Substitutions in a minibinder against a helix-turn-helix domain protein

The target was a helix-turn-helix domain protein from Syntrophorhabdaceae.

Target sequence: MKATTVTELRRYITPKQAASIYGFSAGYLANLRVKKKGPPFYIRGRKILYRVTDFEAWVTECPVKTTESVN

Starting binder: NHLNEGLSDEELVNELKRRIHQRFYNMLKREKRLARAKGLSKKEFKRLAKRIIKAFQPGVRGAMMRILEIVLEED

Predicted starting complex, target first:
Amino acid sequence: MKATTVTELRRYITPKQAASIYGFSAGYLANLRVKKKGPPFYIRGRKILYRVTDFEAWVTECPVKTTESVN
Amino acid sequence: NHLNEGLSDEELVNELKRRIHQRFYNMLKREKRLARAKGLSKKEFKRLAKRIIKAFQPGVRGAMMRILEIVLEED
């Protein structure tokens, strides 16, 4: 069920927003995308988006091996 | 009419920060309970918690350390 609140599990954020929320730079996140080492991301038109739940799973995982690309 | 407009970008960012901080807090409180059950001192728990935090992505470590300070001051 879709709600209009920020608690919606399918919410998407931009790299700039993710950087602000989770303590990264947008450049750092872009480098991870190029190297296929960050959380899954989606391309919509000319925009890169992260699904909040995917990003949060990635930042909270205990990383011996941490990275998966969208596939 | 705020439901029809949704949250501003700033409000969204702040709410998501609150959510992830709450998750780290809940996690560190759980780790504190487990450490206490195993008989670890506060100092030993602090050392363990710092090792746990180091296993996370670098971006979140600052926030997690600040949250650890809060957890250490609680009973």

All structures and effects reported here came from computational prediction, not measurement.

1. The first candidate carried N1S and R23K. Binder Asn1 had no steady contact, while Arg23 formed a salt bridge with target Glu56 and lay against Thr60. The predicted outcome for engagement of the target was an improvement, and this candidate became the template. Ser1 stayed free and Lys23 kept arginine's partners, but binder Asp9, Leu12 and Leu16 gained contacts with target Arg11, Val52 and Glu56, respectively. Lysine may have let helix 1 seat better, although neither substitution was tested alone.

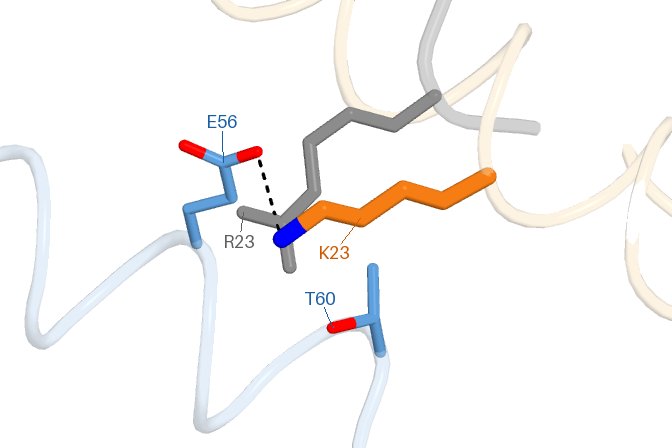
R23K beside target Glu56 and Thr60, with the old side chain gray, the new one orange and target residues blue. Dashes in these pictures mark polar contacts in a single prediction; the discussion ignores those that don't recur across predictions.

2. L12Y replaced a helix 1 leucine resting on target Arg11 and Val52, and L48A shortened a helix 2 residue that grazed Thr67. Modelled binding deteriorated. The binder shifted: Tyr12 met target Val6 and hydrogen-bonded to the Arg10 backbone, Ala48 made no contact, and the salt bridge to Arg11 disappeared. The ring may have been too bulky for leucine's place.

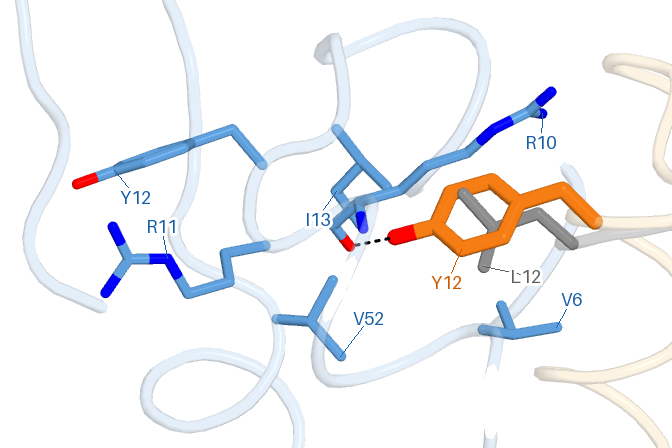
L12Y with target Val6, Arg10, Arg11 and Val52.

3. R19E and F24Y altered helix 1, where Arg19 paired with target Glu56 and Phe24 lay against Val59 and Thr60. The variant was predicted to bind far worse. It could not be placed reliably, so its contacts were unknown. Repulsion from target Glu56 and the cost of burying a tyrosine hydroxyl were both plausible causes.

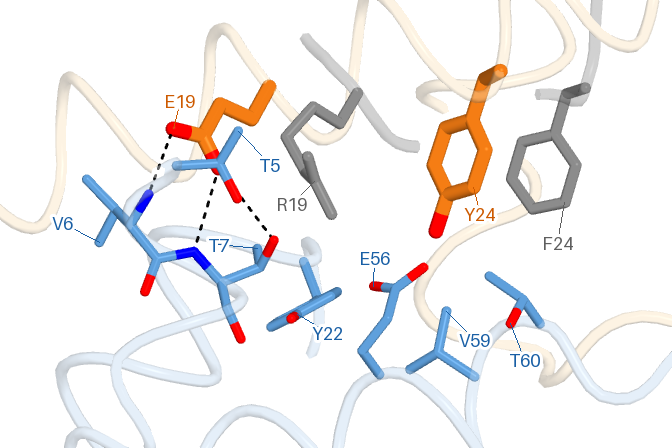
R19E and F24Y with target Tyr22, Glu56, Val59 and Thr60.

4. E31K changed a helix 1 glutamate hydrogen-bonded to target Thr66 and Thr67, and P58M changed a helix 3 proline that brushed Tyr28. The computed outcome was a large loss. No dependable arrangement of the complex emerged. Lysine cannot accept hydrogen bonds as glutamate does, and removing proline may have loosened the start of helix 3.

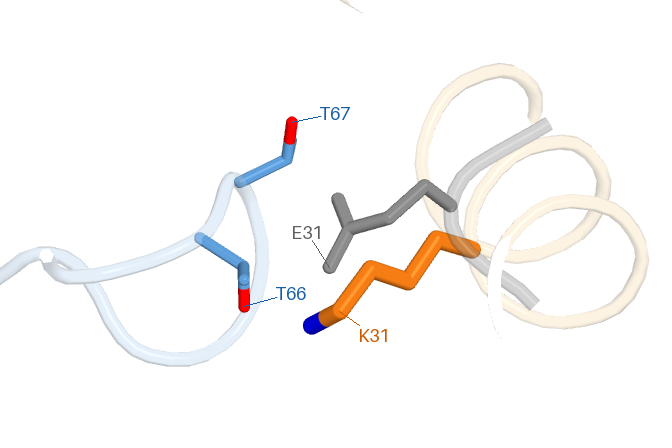
E31K overlaid on the template's pose, beside target Thr66 and Thr67.

5. L7A and R30L affected marginal contacts: binder loop residue Leu7 skimmed target Arg11, and Arg30 in helix 1 skimmed Thr66 and Glu68. Predicted binding weakened. Ala7 still grazed target Arg11, Leu30 had no lasting partner, and binder Leu12 gained a contact with Ile13. These small changes did not explain the loss.

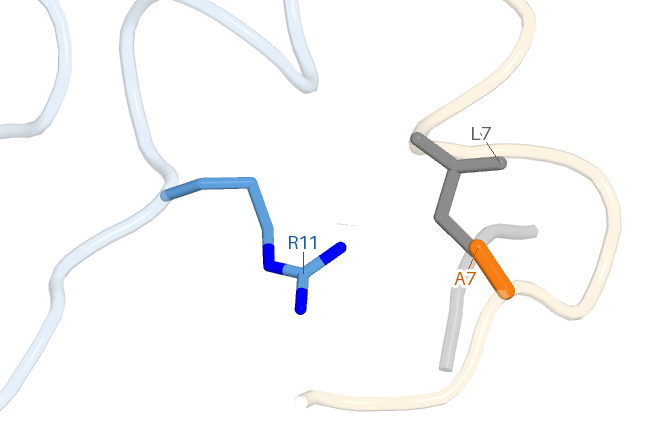
L7A beside target Arg11.

6. L7G removed the same loop side chain, and K23L replaced the binder lysine that contacted target Glu56 and Thr60. The variant was expected to bind worse. Gly7 made no contact, while Leu23 touched target Glu56 without pairing with its charge. The binder moved and also lost its salt bridge to Arg11, suggesting that charge pairs helped position helix 1.

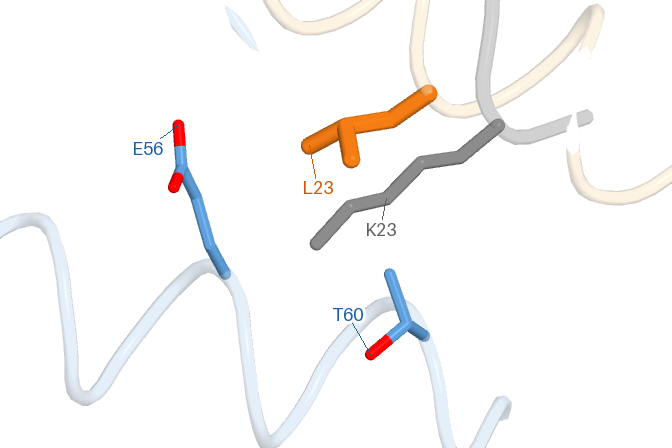
K23L with target Glu56 and Thr60.

7. A55Y enlarged a helix 2 alanine lying on target Pro63 and Val64, and P58A replaced the proline near target Tyr28. The predicted outcome was essentially no change, and the template was kept. Tyr55 retained alanine's partners and Ala58 had none, while the binder shifted and shed some helix 1 contacts. Position 55 apparently accommodated a ring without clear benefit.

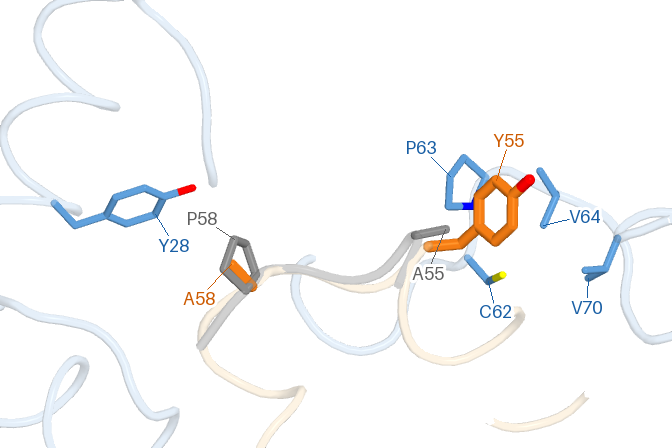
A55Y and P58A with target Tyr28, Pro63 and Val64.

8. L40M changed a binder loop residue with no target contact, and G59P changed a helix 3 glycine whose backbone hydrogen-bonded to that of target Gly23. Modelled binding improved greatly, and both substitutions entered the template. Pro59 kept the hydrogen bond and nestled against target Gly23, Phe24 and Tyr28. Binder Gln57 gained a hydrogen bond to Tyr28, and binder Ile20 reached Phe55. Proline probably supplied a nonpolar surface for the aromatic rings while stiffening the backbone. Met40 remained free and seemed the less likely cause, though the two were not separated.

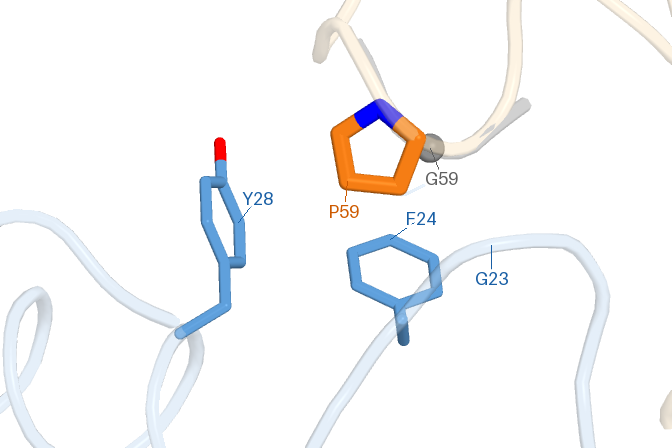
G59P with target Gly23, Phe24 and Tyr28.

9. L16M and R18P both lay in helix 1, where Leu16 contacted target Ile21, Val52 and Glu56, and Arg18 had no steady partner. The variant was predicted to bind far worse. Its position on the target was uncertain. Proline within a helix removes a backbone hydrogen bond and may have distorted this one, although methionine could also have contributed.

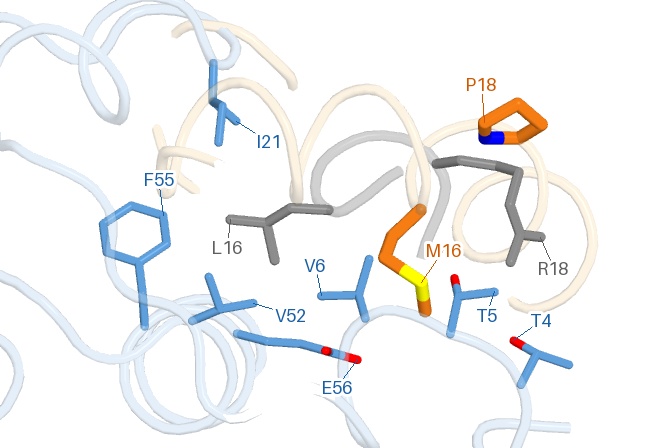
L16M and R18P overlaid on the template's pose, with target Ile21, Val52, Phe55 and Glu56.

10. S8I and F56L changed binder loops: Ser8 lightly touched target Arg11, and Phe56 spanned Thr60, Glu61 and Cys62. The computed outcome for engagement was a large loss. Leu56 reached only Cys62, Ile8 made no contact, and target Arg11 lost its bonds to binder Leu7 and Asp9. Either the missing aromatic surface or a disturbed loop before helix 1 could have been responsible.

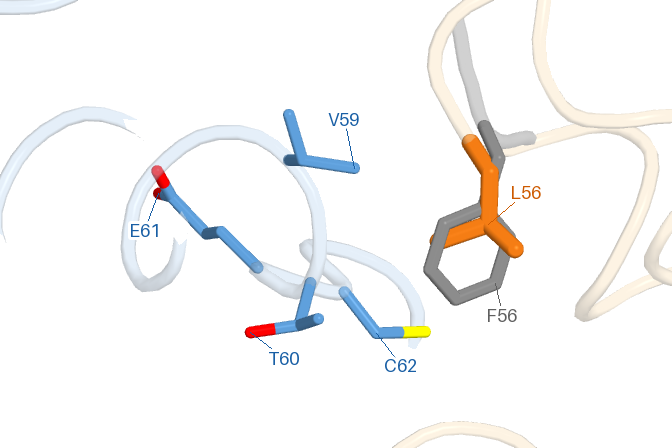
F56L with target Val59, Thr60, Glu61 and Cys62.

11. L3F replaced a binder loop leucine without a target partner, and L34I replaced one in helix 1 that grazed target Thr67. Predicted binding persisted about unchanged, and neither was adopted. Phe3 stayed free, while Ile34 touched target Glu68. Both positions appeared peripheral.

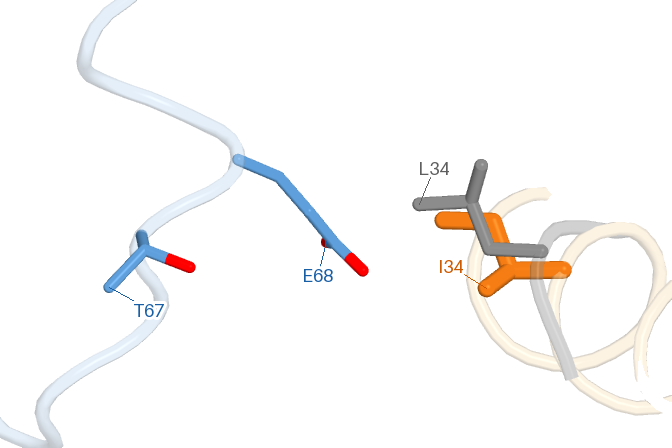
L34I beside target Thr67 and Glu68.

12. L12E put a charge where binder Leu12 met target Arg11 and Val52, and R30I replaced an arginine that now lacked steady contact. The variant was expected to bind far worse. Ile30 stayed free, but binder Glu12 and Asp9 both paired with target Arg10, and contacts with Arg11 and Val52 were lost. As with L12Y, replacing leucine seemed to draw helix 1 out of place, and new salt bridges did not compensate.

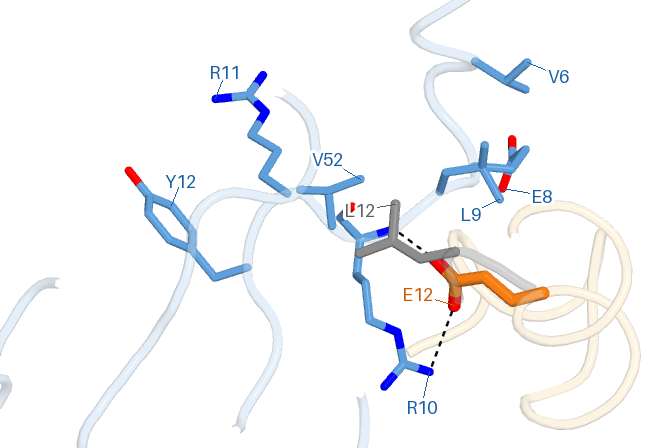
L12E with target Leu9, Arg10, Arg11 and Val52.

13. K17R and L34K altered helix 1 residues that leaned on target Tyr22 and brushed Thr67, respectively. The modelled outcome was no appreciable change, so the template stood. Arg17 added hydrogen bonds to target Ser20 and Tyr22, and Lys34 met Glu68, but binder Ile20 left Phe55. The new polar bonds may have done little more than replace bonds to water.

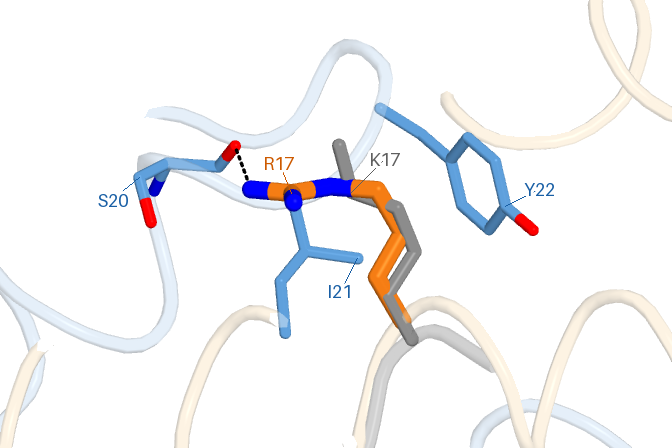
K17R with target Ser20, Ile21 and Tyr22.

14. E15T and R19I removed charges from helix 1, where Glu15 skimmed target Thr5 and Arg19 formed a salt bridge with Glu56. Predicted binding deteriorated. Thr15 contacted target Leu9, and Ile19 contacted Thr5 and Val6. This packing apparently could not replace the charge pair, consistent with the loss in the candidate carrying R19E.

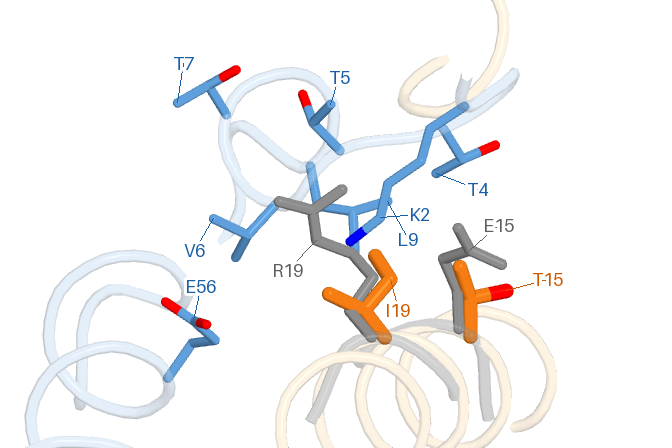
E15T and R19I with target Thr5, Val6, Leu9 and Glu56.

15. K17I replaced the binder lysine on target Tyr22, and K23R restored arginine where lysine contacted target Glu56 and Thr60. The variant was computed to bind far worse. Ile17 moved to target Ile21, while Arg23 hydrogen-bonded to Thr60 and did not pair with Glu56. The contacts with target Arg11 and Val52 gained in the first candidate vanished. This supported a preference for lysine at position 23, although K17I may have shared responsibility.

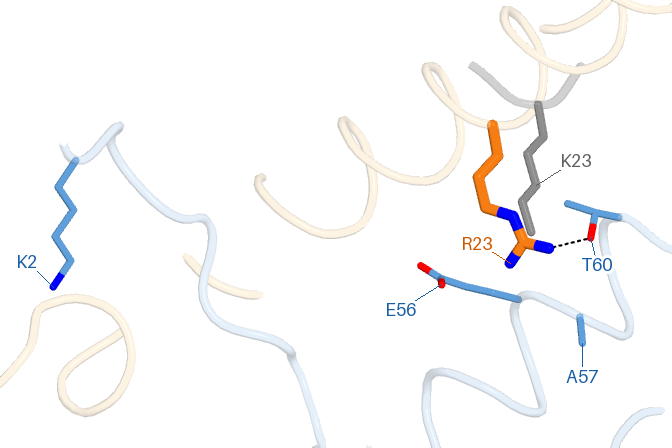
K23R with target Glu56, Ala57 and Thr60.

16. I52E changed a helix 2 isoleucine on target Thr66, and V60I enlarged a helix 3 valine on Tyr22 and Phe24. The predicted outcome was a large loss. Ile60 kept valine's partners and added target Val59, but Glu52 lay against Val64, and binder Phe56 lost Thr60 and Glu61. A charge beside a nonpolar residue, or crowding by isoleucine, may have displaced the intervening loop.

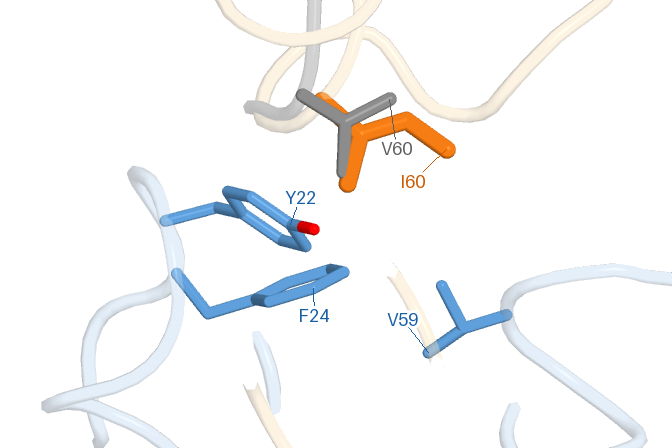
V60I with target Tyr22, Phe24 and Val59.

The best design was candidate 8, which carried N1S, R23K, L40M and G59P and was predicted to bind far better than the starting binder.

Final sequence: SHLNEGLSDEELVNELKRRIHQKFYNMLKREKRLARAKGMSKKEFKRLAKRIIKAFQPPVRGAMMRILEIVLEED

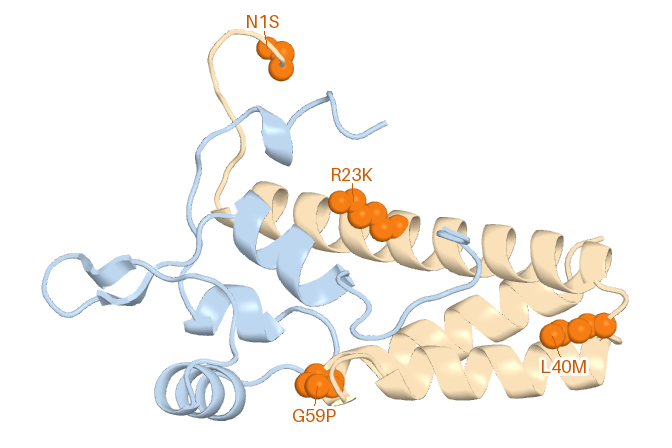
The final complex, with the target pale blue, the binder pale orange and side chains differing from the start as orange spheres.

Because substitutions came in pairs, preferences at single positions remained inferences. Along binder helix 1, the predictions favored nonpolar Leu12, Leu16, Ile20 and Phe24 against the target surface formed by Ile21, Tyr22, Val52, Phe55, Val59 and Thr60. They favored complementary polar groups around it: binder Asp9 for target Arg11, binder Arg19 and Lys23 for target Glu56, and binder Glu31 for target Thr67. Further along the binder, they favored a nonpolar residue at 52, an aromatic ring at 56, and compact proline and valine at 59 and 60 against the patch of target Tyr22, Phe24 and Tyr28.

Binder positions 3, 34 and 55 tolerated the substitutions tried. The predictions disfavored bulk or negative charge at 12, loss of positive charge at 19 or 23, charge reversal at 31, an acid at 52 and proline within helix 1. Added contacts did not appear to help when established ones were broken to make them.